# Side-chain swaps in a minibinder against a cyclophilin-like protein

The target is a cyclophilin TM1367-like domain-containing protein from the TACK group.

Target sequence: MIVSMYKHLSPLTVLHLSRKMPYETHAIRQRDTIVMPLNIIVGKEKSRSVYKRGDVVYSPQEGAIVVFLKNTTPSRAYNIIGEVEEGLDLLDSIKHAESIKIERIEEN

Starting binder: NPLDPAAARRGGVRFRHDGLEYFVFLQPDGTAILAAPAEATPAEVERAKRRVRRDLRVRRVRVFPYEPPPQ

Modelled complex:
Amino acid sequence: MIVSMYKHLSPLTVLHLSRKMPYETHAIRQRDTIVMPLNIIVGKEKSRSVYKRGDVVYSPQEGAIVVFLKNTTPSRAYNIIGEVEEGLDLLDSIKHAESIKIERIEEN
Amino acid sequence: NPLDPAAARRGGVRFRHDGLEYFVFLQPDGTAILAAPAEATPAEVERAKRRVRRDLRVRRVRVFPYEPPPQ
Repeated sequence: MIVSMYKHLSPLTVLHLSRKMPYETHAIRQRDTIVMPLNIIVGKEKSRSVYKRGDVVYSPQEGAIVVFLKNTTPSRAYNIIGEVEEGLDLLDSIKHAESIKIERIEEN
Repeated sequence: NPLDPAAARRGGVRFRHDGLEYFVFLQPDGTAILAAPAEATPAEVERAKRRVRRDLRVRRVRVFPYEPPPQ
């Protein structure tokens, strides 16, 4: 999975996530989302009223990265961190849980 | 059949308990993540958590429900 991060929307969240990478976790399917547990200590940052397929957020309450697979009106606040550039269909194929590695990709 | 800590750290362990299938893995901080079927009752989840704590020798178990995509 390749993710493009928006450093200006949730800067502390992106900073703390980047410091933990590369990170091994599991992608856990929850109907129309993929949840990847990862603990960082951050407060509330930038959120949206609607998320689209491919949006990537962090949930401080769940302690996890969340990827939306469908347009969704959120029931809770998330910190926006970016969007999936590649591998979204592979994530969408997960039915239960699979091991994944999250890596930081250098910009050019 | 005890859960293998090395496998839980490496890529996770799939196991069956009381007729339900679970996935468990260890995070770098030593917390166990237990992916439980959404249909599991709280009592069933608590029994699975107790097995995880015993076999993996962890203090924290965090539970995430899993649910396949809708038809």

Every structure, gain, loss and tie described here is a computational estimate, not a measurement.

## Step 1: Alanine in place of Pro28

The binder's Pro28 sits in a loop against target Tyr23. Is alanine an upgrade?

Result: No, more of a predicted sidegrade, so the starting design remains the baseline. Ala28 makes no lasting contact, suggesting that touching Tyr23 is dispensable.

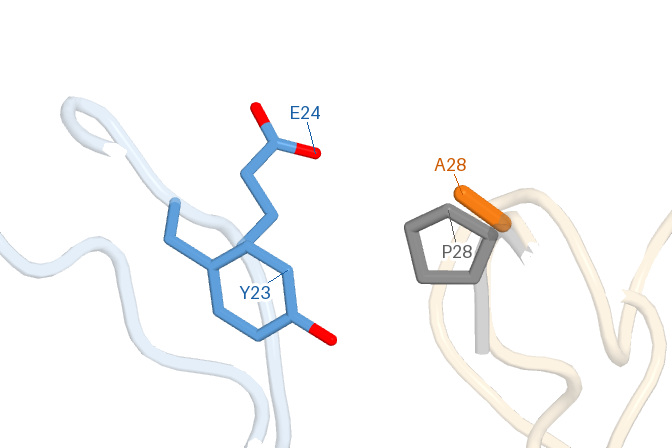
Alanine (orange) in place of Pro28 (gray), with target Tyr23 and Glu24 (blue). Throughout, dashed lines are the polar contacts of just the one model drawn; the text counts only contacts that most of the models share.

## Step 2: Tryptophan in place of Phe64

Phe64, on binder strand 4, nestles against target Ile28, Val35 and Pro37. Does tryptophan tend to improve or spoil binding?

Result: It spoils predicted binding badly, and the baseline stays. No reliable bound arrangement emerges; the larger ring may not fit this hydrophobic patch.

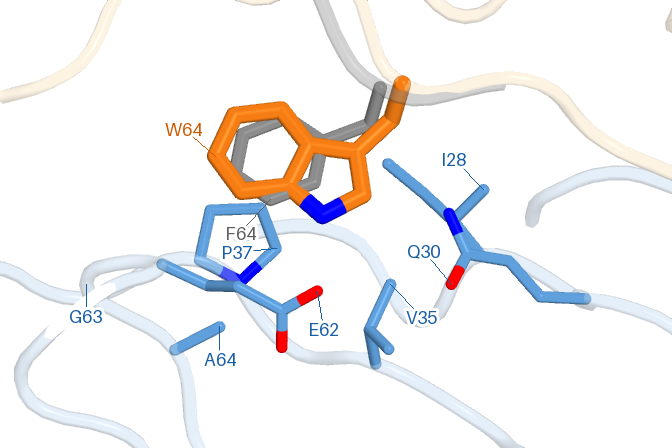
Tryptophan in place of Phe64, with target Ile28, Val35 and Pro37.

## Step 3: Valine in place of Ile33, aspartate in place of Glu67

Ile33, on binder strand 3, touches target Pro37. Glu67, on strand 4, pairs backbones with target Arg29 and Arg31 and forms a salt bridge to Arg31. What would happen with both shortened?

Result: Binding would probably weaken greatly, so neither is kept. Both retain their contacts, Asp67 adds target Gln30, and binder Phe23 trades target His96 for His26. These small shifts do not explain the loss.

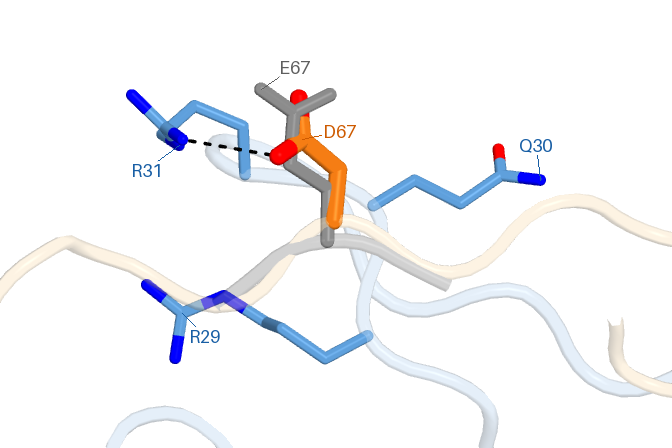
Aspartate in place of Glu67, with target Arg29, Gln30 and Arg31.

## Step 4: Proline in place of Phe25, tyrosine in place of Phe64

Phe25, on binder strand 2, covers target Thr25, His26 and Pro37, while binder Phe64 occupies the hydrophobic patch. How does this variant compare with the baseline?

Result: It probably underperforms by far and is dropped. Pro25 touches only His26. Tyr64 keeps the patch and adds hydrogen bonds to the target backbone at Glu62 and Gly63. Proline may distort the strand, or the hydroxyl may be costly to bury.

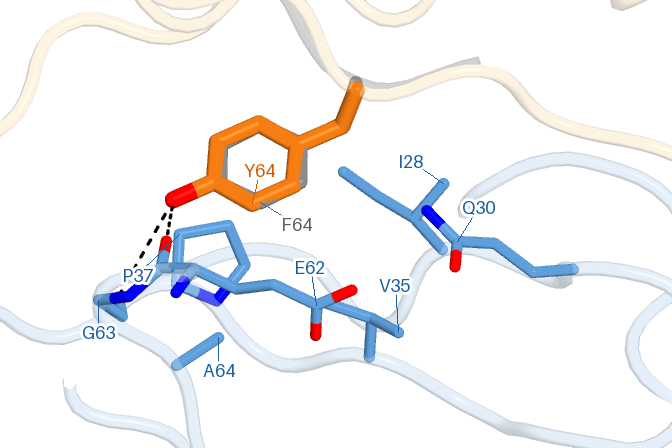
Tyrosine in place of Phe64, with target Ile28, Val35, Pro37, Glu62 and Gly63.

## Step 5: Arginine in place of Gln27 and Pro65, phenylalanine in place of Ala35, leucine in place of Phe64

On the binder's strands, Gln27 hydrogen-bonds to target Tyr23 and Pro37, Ala35 and Phe64 share target Ile28, and Pro65's backbone bonds to target Gln30. Do these swaps raise, lower or preserve binding?

Result: They lower predicted binding sharply, and the baseline stands. No dependable complex is found. Crowding near Ile28 is possible, but no single swap can be blamed.

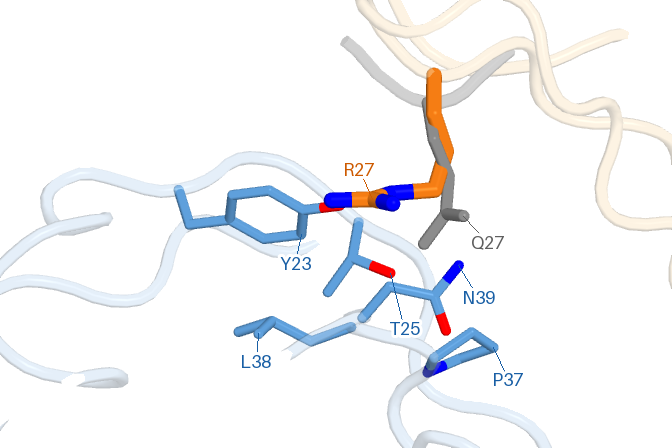
Arginine in place of Gln27, overlaid on the earlier pose, with target Tyr23, Pro37 and Asn39.

## Step 6: Leucine in place of Gly12

Gly12, in a binder loop, only grazes target His26. Is leucine an upgrade?

Result: Yes, a predicted upgrade, and the new baseline. Leu12 rests against target His26 and Ala97. The added nonpolar contact seems to outweigh the loss of hydrogen bonds from binder Gly11 and Gln27.

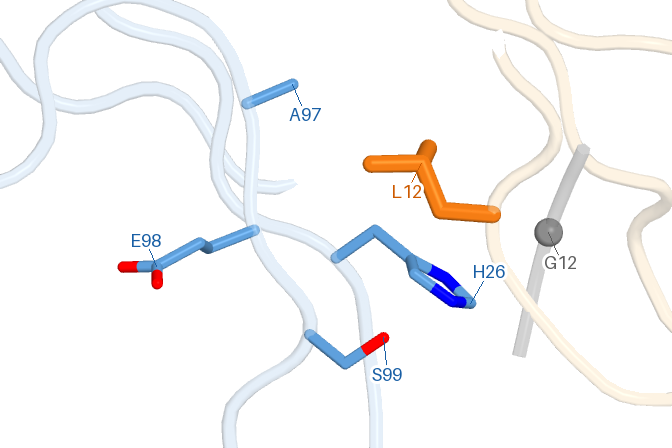
Leucine in place of Gly12, with target His26, Ala97 and Glu98.

## Step 7: Aspartate in place of Phe25, asparagine in place of Pro65 and Pro70, glycine in place of Glu67

In the binder, Phe25 covers target His26 and Pro37, Pro65 bonds to target Gln30, and Glu67 and loop residue Pro70 meet target Arg31. Does this set improve or spoil binding?

Result: It is expected to spoil it severely and is discarded. The backbone bonds survive, but Asp25 loses Pro37 while hydrogen-bonding to His26, Gly67 loses the salt bridge, and Asn70 disengages. Backbone pairing alone appears insufficient.

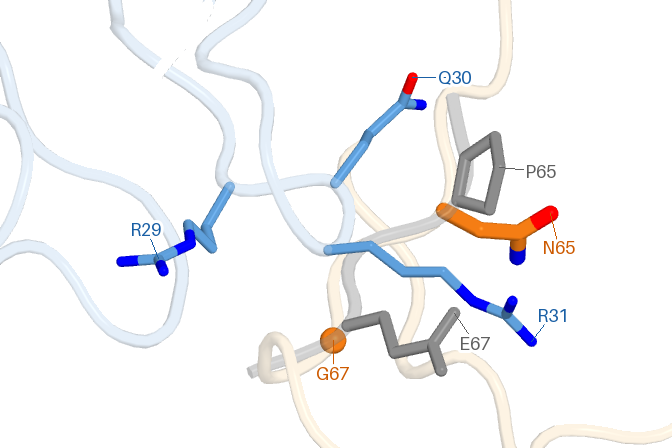
Glycine in place of Glu67 and asparagine in place of Pro65, with target Arg29, Gln30 and Arg31.

## Step 8: Asparagine in place of Phe25, lysine in place of Phe64

Together these binder rings cover target His26, Ile28, Val35 and Pro37. Suppose both became polar: what would happen to binding?

Result: It would probably weaken drastically, so the baseline holds. The binder cannot be placed with confidence, plausibly because an amide and a charge suit this largely nonpolar surface poorly.

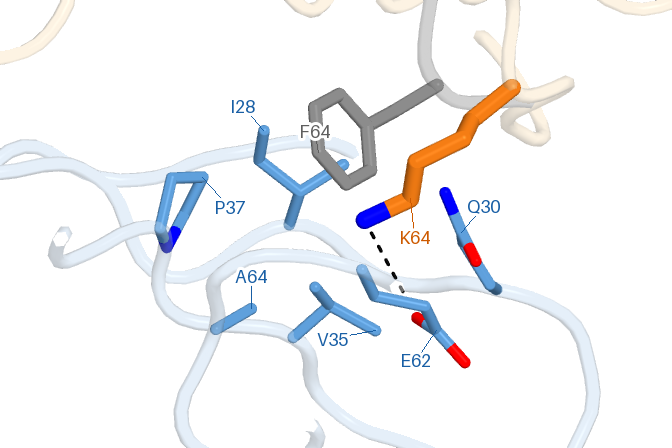
Lysine in place of Phe64, with target Ile28, Val35 and Pro37.

## Step 9: Histidine in place of Asp29, aspartate in place of Glu67

Binder loop residue Asp29 brushes target Asn39, and binder Glu67 pairs its charge with target Arg31. How does the variant measure up?

Result: It probably matches the baseline, which is retained. His29 has no stable contact, while Asp67 keeps the backbone bonds and salt bridge. The shorter acid seems tolerable in this setting.

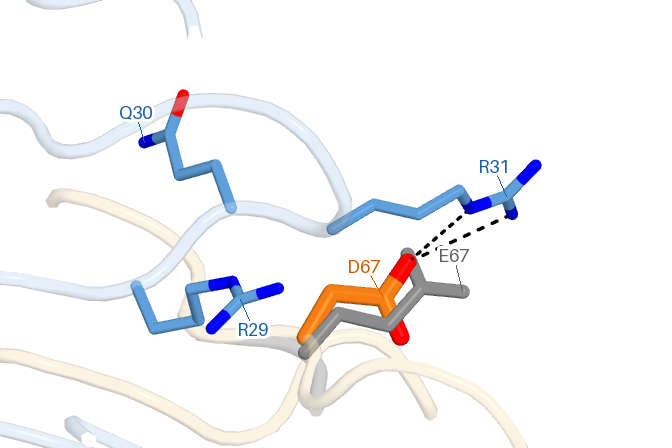
Aspartate in place of Glu67, beside target Arg29, Gln30 and Arg31.

## Step 10: Methionine in place of Leu12, glutamine in place of Ala35

Binder Leu12 lies against target His26 and Ala97; Ala35, on binder strand 3, meets target Ile28. Do the swaps raise, lower or preserve binding?

Result: They lower modelled binding greatly and are left behind. Met12 moves to target His96, and Gln35 still meets Ile28. Binder Phe25 leaves target Pro37, and backbone pairing with target Arg29 breaks. Either longer side chain might push the sheet out of position.

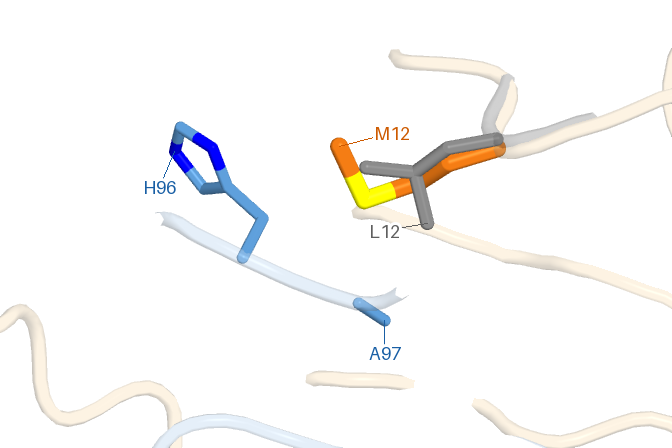
Methionine in place of Leu12, with the old binder overlaid on the new pose beside target His96 and Ala97.

## Step 11: Valine in place of Ile33, serine in place of Pro68

Binder Ile33 touches target Pro37, while Pro68, in a binder loop, skims target Arg29, Arg31, Lys95 and His96. Is this pair an upgrade?

Result: Yes, a computed upgrade, and both join the baseline. Val33 keeps Pro37, and Ser68 hydrogen-bonds to His96 and the backbone of Lys95. Those bonds could explain the gain, though neither swap is tested alone.

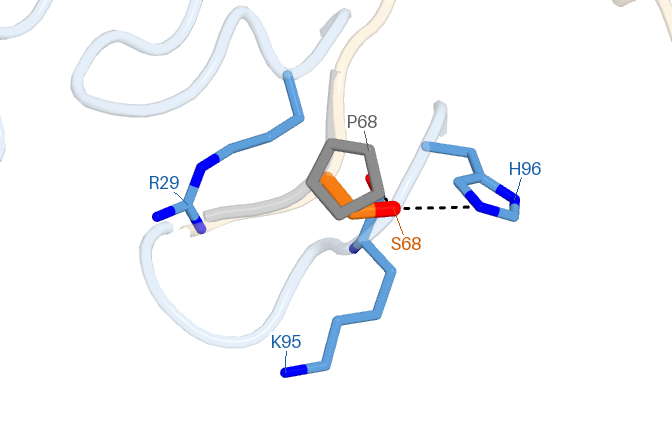
Serine in place of Pro68, with target Arg29, Lys95 and His96.

## Step 12: Alanine in place of Gly11, isoleucine in place of Phe25 and Ala35, aspartate in place of Glu67

In the binder, loop residue Gly11 grazes target His26, Phe25 covers target His26 and Pro37, Ala35 meets target Ile28, and Glu67 lies along target Arg31. Does this combination improve or spoil binding?

Result: It spoils predicted binding badly and is not kept. Ala11 makes no lasting contact, Ile35 adds target Ala97, and Asp67 forms a salt bridge with Arg31. Neither Ile25 nor binder Val33 reaches Pro37, and uncovering it may contribute.

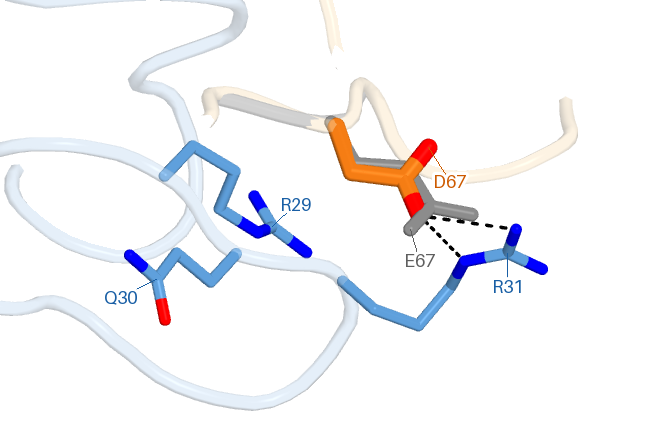
Aspartate in place of Glu67, near target Arg29, Gln30 and Arg31.

## Step 13: Arginine in place of Gln27, valine in place of Ala35, glutamate in place of Ala43, leucine in place of Phe64

Binder Gln27 now hydrogen-bonds to target Asn39. Binder Ala35 and Phe64 cover the hydrophobic patch, and Ala43, in helix 2, has no stable contact. What would these swaps do?

Result: Binding would probably weaken, so the baseline stays. The binder shifts: Arg27 keeps Asn39 and adds target Pro60 and Gly63, Val35 holds target Ile28, and Leu64 leaves the patch for target Glu62. The new contacts apparently fail to compensate.

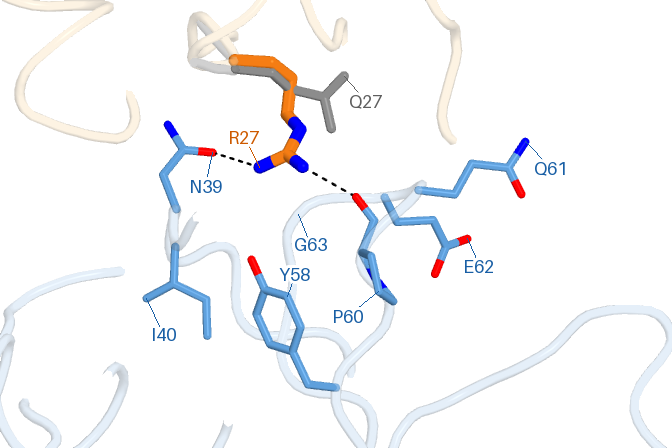
Arginine in place of Gln27, with the old binder overlaid on the new pose beside target Asn39, Pro60 and Gly63.

## Step 14: Lysine in place of Gln27, isoleucine in place of Phe64

Binder Gln27 bonds to target Asn39, and binder Phe64 contacts target Ile28, Val35, Pro37 and Ala64. How does this pair compare with the baseline?

Result: It probably falls far short and is set aside. No trustworthy complex emerges. Branched isoleucine may be a poor substitute for a flat ring, though lysine could also contribute.

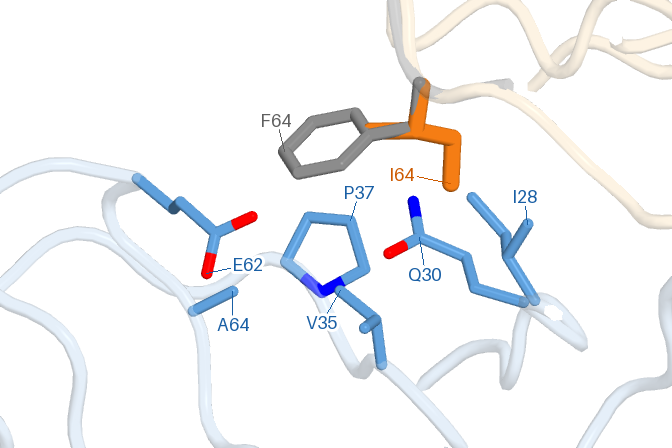
Isoleucine in place of Phe64, overlaid on the earlier pose, with target Ile28, Val35, Pro37 and Ala64.

## Step 15: Glutamate in place of Ala7, serine in place of Pro28, isoleucine in place of Ala38, glutamine in place of Glu44

Ala7 and Glu44 sit in binder helices, Pro28 and Ala38 in loops, and none consistently touches the target. Do these swaps raise, lower or preserve binding?

Result: They raise predicted binding, and all four enter the baseline. The new residues also lack stable target contacts, so contacts do not explain the gain.

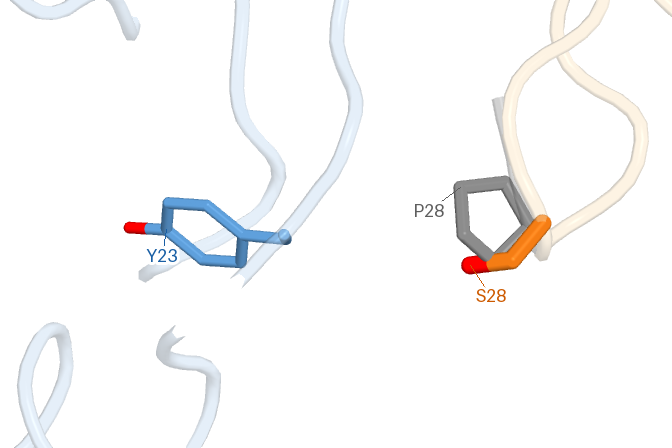
Serine in place of Pro28, with target Tyr23.

## Step 16: Lysine in place of Phe23

Phe23, on binder strand 2, leans against target His96 and Ala97. Is lysine an upgrade?

Result: No, a large predicted downgrade, leaving the baseline unchanged. Lys23 scarcely reaches either residue, and binder Leu12 loses its contact with target Glu98. A flexible, charged chain probably cannot replace the ring's broad face.

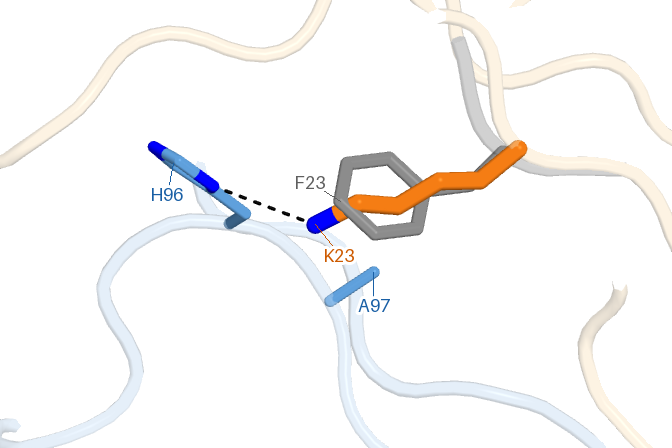
Lysine in place of Phe23, with target His96 and Ala97.

## What this target wants from a binder

The best design combines steps 6, 11 and 15 and is predicted to bind far better than the start.

Final binder: NPLDPAEARRGLVRFRHDGLEYFVFLQSDGTAVLAAPIEATPAQVERAKRRVRRDLRVRRVRVFPYESPPQ

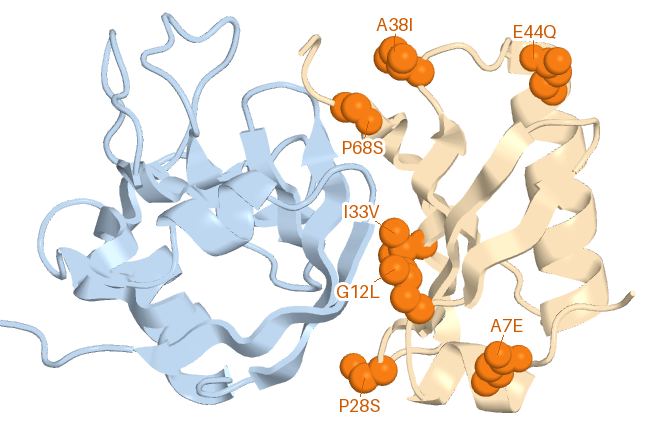
The final complex, with the target pale blue, the binder pale orange and side chains changed from the start as orange spheres.

The predictions favor three phenylalanines on the binder's sheet: Phe64 on target Ile28, Val35, Pro37 and Ala64; Phe23 on target His96 and Ala97; and Phe25 on target His26 and Pro37. Single swaps support the first two, whereas Phe25 changes only alongside other residues. Around the rings, they favor leucine at binder position 12 and, less certainly, a small alanine at 35.

The favored polar contacts are backbone bonds from binder Pro65 and Glu67 to target Arg29 through Arg31, and hydrogen bonds from binder Ser68 to target Lys95 and His96. Binder Gln27, Asp29 and Arg62 also bond to target Asn39, though their separate value is untested.

The predictions argue against placing charges at the ring positions, resizing Phe64, enlarging Ala35 or uncovering the target's Pro37.